The target was putative regulatory protein HPQ03_16430.

Target sequence: MEQNLLSIGFGSTVVADRVVAIVSPNSAPMKRLKDEAKKDKRLIDATHGRRTRAIIIMDSNHIVLSAIQAETVSQRYSTL

Starting antibody Fv, numbered sequentially along its heavy (H:) and light (L:) chains: VH: QITLKESGPTLVKPTQTLTLTCTFSGFLFINFAVSLSWIRQPPGKALEWLASIFASGKKFYNPSLKSRLTVTKDTSKNQVVLTMTNMDPVDTATYYCARFDFLGFEYWGQGTLVTVSS VL: DIQMTQSPSSLSTSVGDRVTITCRASQDINIFFAWYQQKPGKAPKLLIYDASKLQSGVASRFSGSGSGTDFTFTISSLQPEDVATYFCQQANFFSSTFGQGTKLEIK

In silico complex, binder last:
Amino acid sequence: MEQNLLSIGFGSTVVADRVVAIVSPNSAPMKRLKDEAKKDKRLIDATHGRRTRAIIIMDSNHIVLSAIQAETVSQRYSTL
Amino acid sequence: QITLKESGPTLVKPTQTLTLTCTFSGFLFINFAVSLSWIRQPPGKALEWLASIFASGKKFYNPSLKSRLTVTKDTSKNQVVLTMTNMDPVDTATYYCARFDFLGFEYWGQGTLVTVSS
Amino acid sequence: DIQMTQSPSSLSTSVGDRVTITCRASQDINIFFAWYQQKPGKAPKLLIYDASKLQSGVASRFSGSGSGTDFTFTISSLQPEDVATYFCQQANFFSSTFGQGTKLEIK
């Protein structure tokens, strides 16, 4: 099975075929989604201490945080 | 201006396969923060979500209908297509295409009534 | 699978009255919740998103509240043009579920 990897900054990648959506962290629903994932231990922080700029939603219901802007991550995905 | 329009047959016979097309404009379906969904409503009854597809190609189906549903996209034609097999008179409904932007379904097509009758 | 239980199923009241409709989710859905208005022969119209935020162009007499499992929709003063069916919705990335609807009529 062919697997493409999506770069999300700082050498971190996710399996592109497992990505559902890439969203901006800038709204209250996104903050609440992040908080619920953390509480449920479904949050993966790949920001390396930097400000979250994208929330990546995986088909496993894991939430992955990236310091790369959502538009940039989306553009990278589109070019795979 | 964002628009969605459903097209396809308005009358099908029991056991036939229904194919509906949603043609959209006013946005690019490369925005990973939105999905296109099919939602139906029998006359006088509640809305029932059928299927969703994201720009990523990820698809989700109503579990009670999953074996009968297929949703696909053709990004070059700005289209999303629903196929529903083994139609029955209880499937008579208005079928809507709608865009989900994570907050809700702000954009809906006008809907198309599909009647399933012998 | 998340079920949305909406009540009442129908409501008849007078112009100027306060209207309250409730919706209960079968499990915690946080604020990922919306209210819609649907008039006969028309597609649904989004009124309220994030449980409590008013969509652009929607009259201020409409409001929503709640989080978790219990949600409330209010019309502070019923107007003749508010005759419609109202329904609630939960949405997540994997599915969407609608309430059964509340048919609102004027006496």

All structures and outcomes here came from comparing computed models of the complex, and none was measured.

Trial 1 was H:A33Y, in CDR-H1, where the alanine only grazed target Ile22 and Val23. The substitution was predicted to leave binding about the same, so the starting design remained the running best. Tyrosine also only grazed those residues, suggesting that the extra bulk found little to pack against, although a few light-chain contacts shifted.

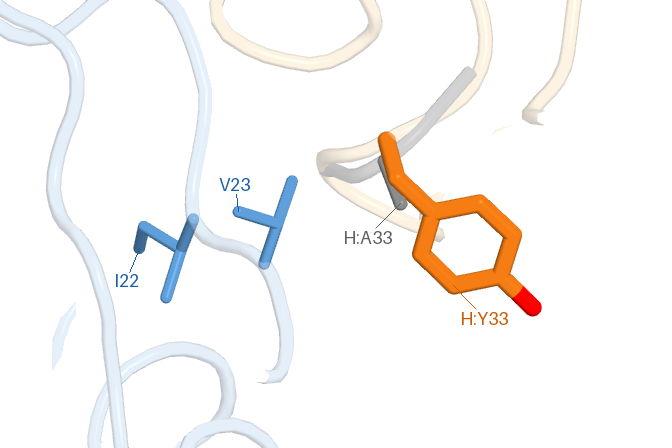
H:A33Y beside target Ile22 and Val23, with the old side chain gray, the new one orange and target residues blue. Each close-up shows one of several predicted models, with close polar atoms joined by dashes; the description keeps to bonds found in a majority of the models.

Trial 2, H:F60V, replaced a CDR-H2 ring that rested on target Val20. With valine introduced, predicted affinity fell sharply, and phenylalanine stayed. The variant could not be placed reliably on the target, so its contacts were unknown. Valine may have been too short to cover Val20.

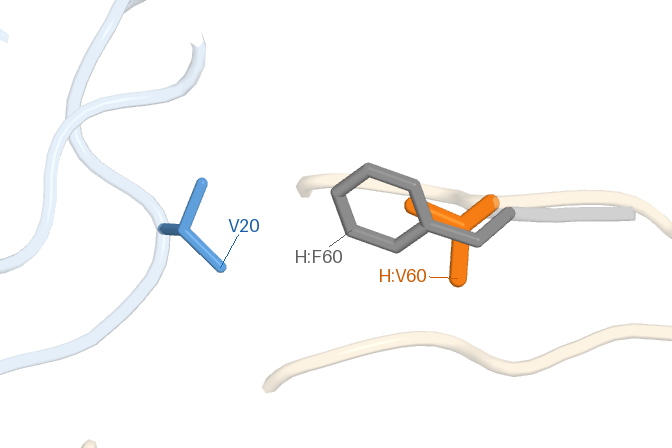
H:F60V beside target Val20.

Trial 3 was H:S56Y. This CDR-H2 serine hydrogen-bonded to the backbone of target Val19 and Val20, while its own backbone bonded to target Tyr77. Adding tyrosine made modelled binding weaker, and it was dropped. The ring packed against Tyr77 and gained a hydrogen bond to target Ser78, but the serine's bonds disappeared and H:Phe54 lost contact with target Ala21. A small hydroxyl side chain probably fitted this stretch of backbone better.

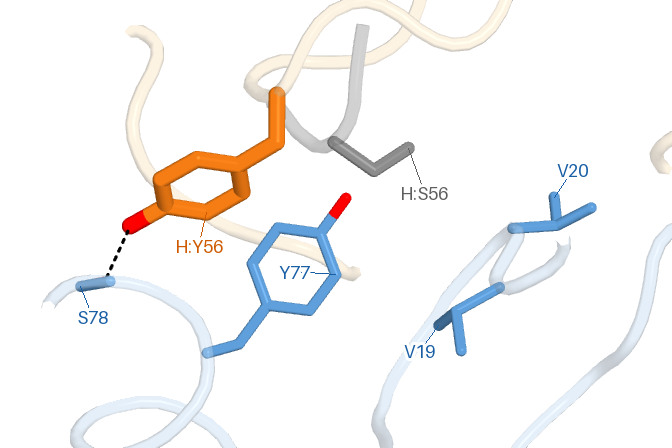
H:S56Y with target Val19, Val20, Tyr77 and Ser78.

Trial 4 was H:F32Y, in CDR-H1. The phenylalanine lay against target Ala21, Ile22, Ser74 and Tyr77 and shared a backbone-to-backbone hydrogen bond with Ile22. Modelled in complex, the variant seemed no different as a binder and was not kept. Tyrosine retained only the packing against Ser74, so the contacts did not explain the even result.

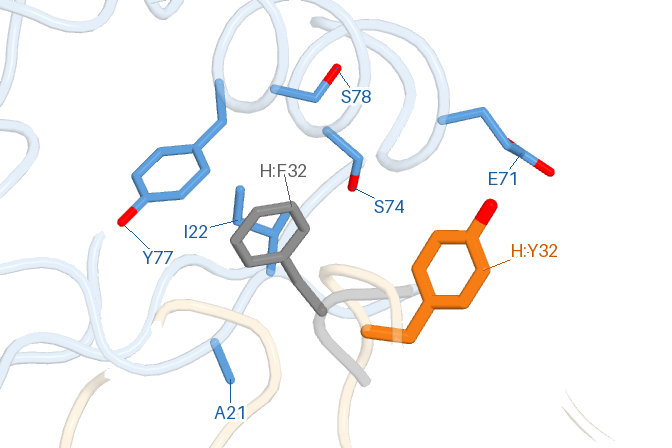
H:F32Y with target Ala21, Ile22, Glu71, Ser74, Tyr77 and Ser78.

Trial 5, H:F54W, enlarged a CDR-H2 ring sitting on the target's strand residues Val20 and Ala21. Predicted affinity turned out far higher, and this became the running best. Tryptophan covered the same pair. Elsewhere, H:Ser56 gained packing against Val20, and L:Phe93 exchanged target Leu33 for Ala21 and Met30, while H:Phe32 lost Ala21. The broader indole plausibly covered the hydrophobic strand more fully and changed how the neighbouring loops sat.

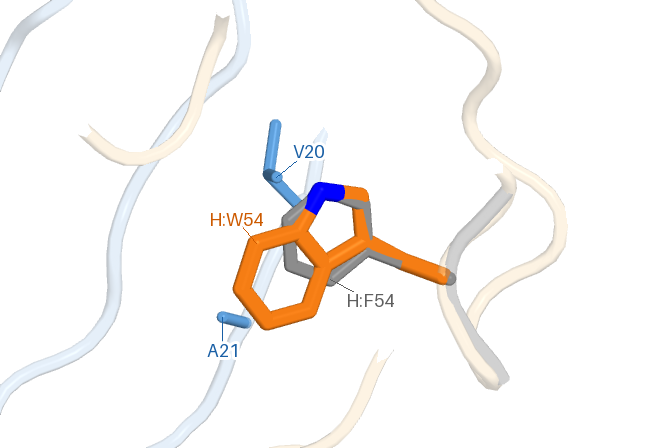
H:F54W over target Val20 and Ala21.

Trial 6 added H:F32K to that design, in which the phenylalanine touched target Ile22, Ser74 and Tyr77 and still had its backbone bond. The computation predicted weaker binding, so the running best stood. Lysine made no consistent contact with the target, probably because a flexible, charged side chain suited this largely nonpolar patch poorly.

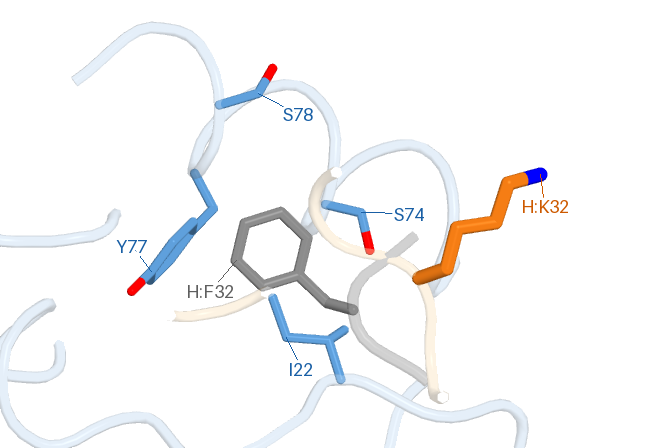
H:F32K with target Ile22, Ser74, Tyr77 and Ser78.

Trial 7 was H:K58G. This CDR-H2 lysine formed a salt bridge with target Asp59, hydrogen-bonded to the backbone of target Asp17, and lay along target Arg18, Val20 and Asp59. With glycine in its place, computed affinity fell, and lysine was retained. Glycine held no lasting contact, as might be expected after removing both the charged tip and the aliphatic stem.

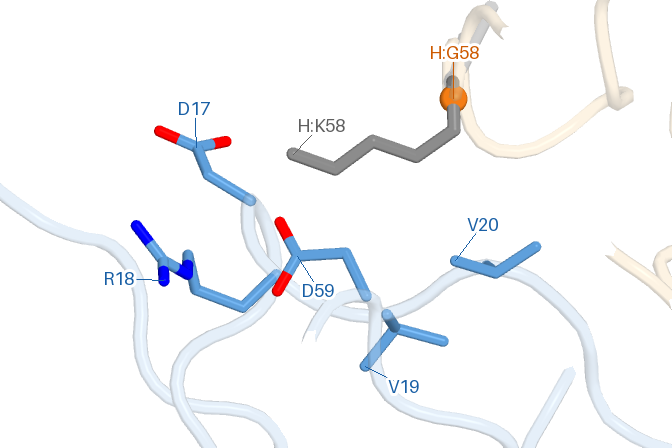
H:K58G with target Asp17, Arg18, Val19, Val20 and Asp59.

Trial 8, H:W54T, put a small polar residue where the indole covered target Val20 and Ala21. The substitution was expected to make binding much weaker and was discarded. No dependable bound arrangement emerged. Threonine presumably offered too little nonpolar surface to replace the ring.

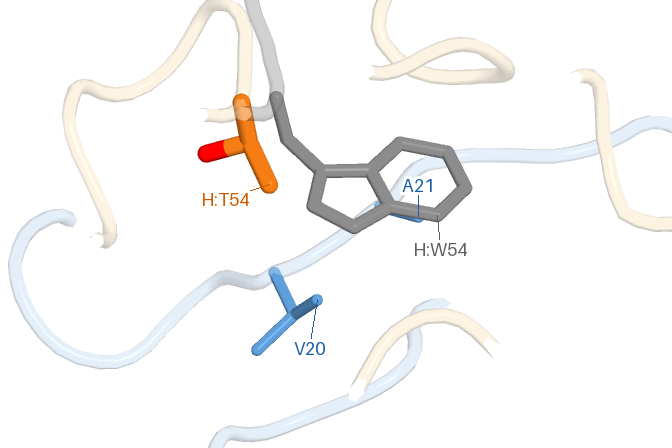
H:W54T beside target Val20 and Ala21.

Trial 9, H:W54K, exchanged the same tryptophan on target Val20 and Ala21 for lysine. The modelled variant appeared to be a far weaker binder, leaving the running best unchanged. Its position on the target was uncertain. Lysine had length but no flat face, and burying its charge there would likely have been costly.

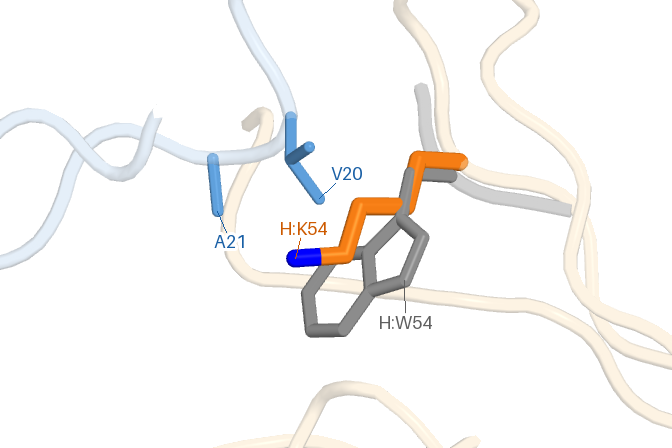
H:W54K laid onto the earlier design's pose, with target Val20 and Ala21.

Trial 10, H:W54I, substituted an aliphatic side chain for the ring over target Val20 and Ala21. Predicted affinity came out far lower, and tryptophan stayed. Again there was no trustworthy pose to inspect. Taken with the other variants here, this suggested that hydrophobicity alone was insufficient and that a broad aromatic face mattered.

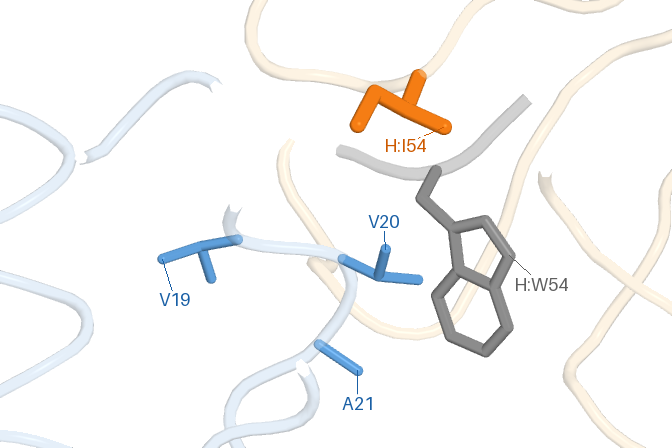
H:W54I with target Val19, Val20 and Ala21.

Trial 11 was H:K58I, at the lysine that paired with target Asp59, bonded to the Asp17 backbone and touched Arg18 and Val20. It was predicted to weaken binding and was not carried forward. Isoleucine kept only the Val20 contact, and H:Ser56 stopped packing against that residue. Since neither glycine nor isoleucine could stand in, lysine's reach and polar bonds probably both contributed.

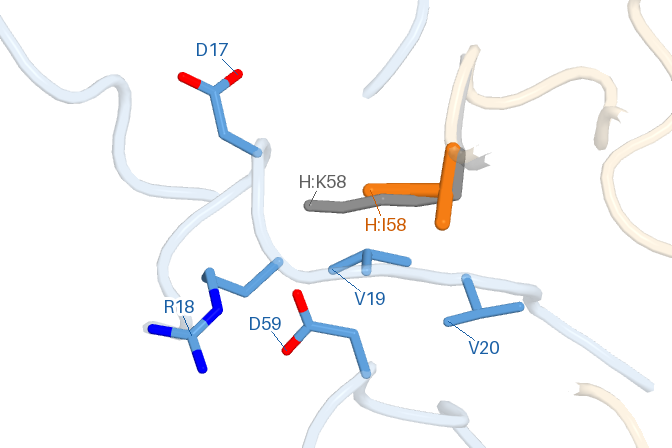
H:K58I with target Asp17, Arg18, Val19, Val20 and Asp59.

Trial 12, H:F32L, returned to the phenylalanine against target Ile22, Ser74 and Tyr77. With leucine introduced, modelled affinity rose, making H:F54W + H:F32L the running best. Leucine kept the same partners and the backbone bond to Ile22, so the contacts alone did not account for the gain. Its branched shape may have fitted more comfortably between the target's strand and helix.

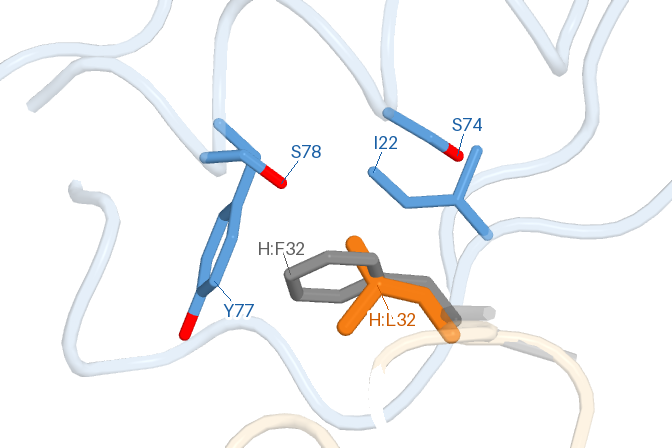
H:F32L with target Ile22, Ser74, Tyr77 and Ser78.

Trial 13, H:L32A, shortened the leucine that now touched target Ile22, Ser74 and Tyr77. This made predicted binding much weaker, so leucine remained. Alanine preserved the packing and backbone bond with Ile22 but no longer reached Ser74 or Tyr77. L:Asn30 also lost its backbone bond to target Arg32, while L:Phe93 and L:Phe94 lost target Val23 and Ile57, respectively. A methyl group was probably too small to span strand and helix, which may have shifted the whole Fv.

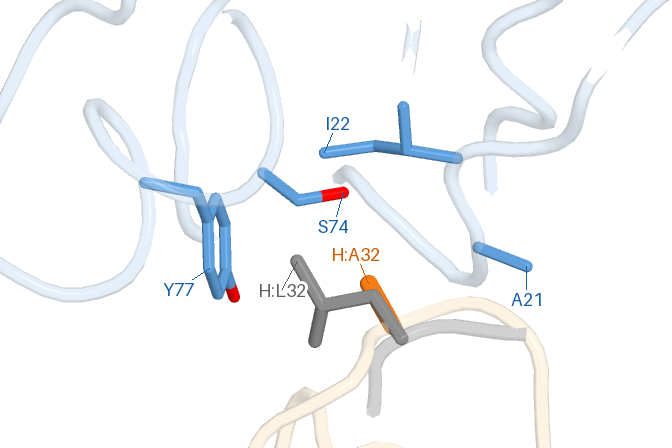
H:L32A with target Ala21, Ile22, Ser74 and Tyr77.

Trial 14 was L:N30S, in CDR-L1, where the asparagine's backbone hydrogen-bonded to target Arg32. In the modelled complex the variant seemed to bind about equally well, and it was not adopted. Serine kept that bond, which plausibly depended little on the side chain. The salt bridge from L:Asp50 to Arg32 disappeared without an evident cost.

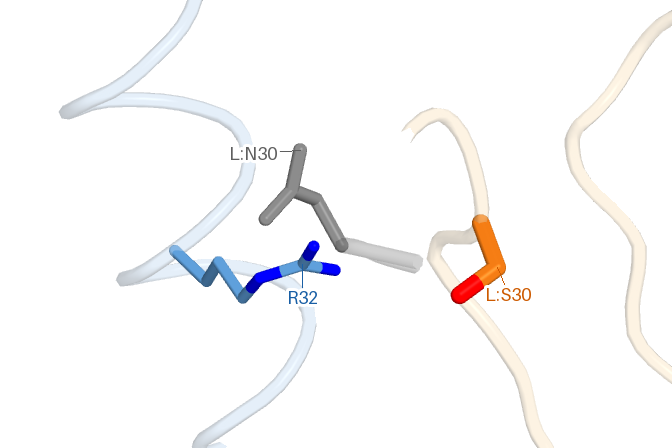
L:N30S beside target Arg32, with the old binder laid onto the new pose.

Trial 15 was H:F102L, in CDR-H3, where the ring in the running best leaned on target Val23. Computed affinity turned out higher, and the substitution was kept. Leucine touched Val23 too, so the contacts left the gain unexplained, though a more compact side chain may have fitted there more easily.

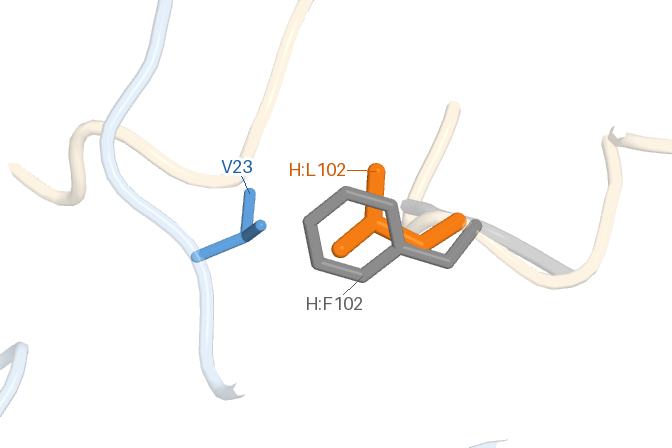
H:F102L beside target Val23.

The best design overall carried H:F32L + H:F54W + H:F102L. It had a confidently modelled interface and was predicted to bind far better than the start.

Final sequence: VH: QITLKESGPTLVKPTQTLTLTCTFSGFLFINLAVSLSWIRQPPGKALEWLASIWASGKKFYNPSLKSRLTVTKDTSKNQVVLTMTNMDPVDTATYYCARFDLLGFEYWGQGTLVTVSS VL: DIQMTQSPSSLSTSVGDRVTITCRASQDINIFFAWYQQKPGKAPKLLIYDASKLQSGVASRFSGSGSGTDFTFTISSLQPEDVATYFCQQANFFSSTFGQGTKLEIK

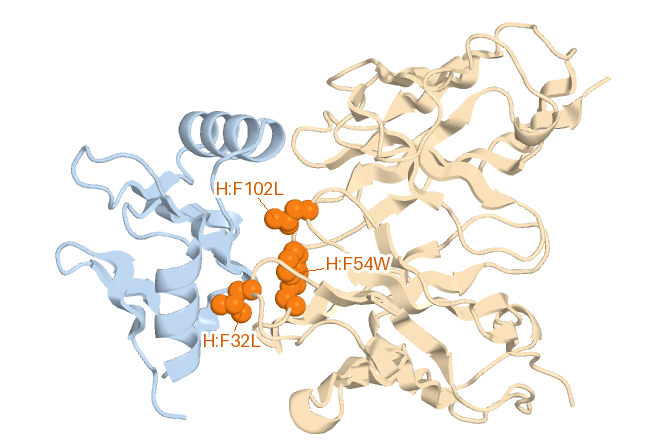
The whole final complex, with the target pale blue, the binder pale orange and the side chains of H:F32L + H:F54W + H:F102L as orange spheres.

Overall, the predictions favored well-fitted hydrophobic cover for the target strand from Val20 to Val23. That meant a large aromatic at H:54, preferably tryptophan, and phenylalanine at H:60. Leucine was preferred to phenylalanine at H:102, against target Val23, and at H:32, between target Ile22 and the helix bearing Ser74 and Tyr77. Beside this packing, the models favored a small serine at H:56 for bonding to the target backbone and lysine at H:58 for reaching target Asp59. L:Phe32, L:Phe93 and L:Phe94 added further nonpolar contact, though they were never varied.

The choices to avoid, by these predictions, were threonine, lysine or isoleucine at H:54, valine at H:60 and alanine at H:32, all of which brought large losses. Lysine at H:32, a bulky tyrosine at H:56 and uncharged glycine or isoleucine at H:58 were also disfavored.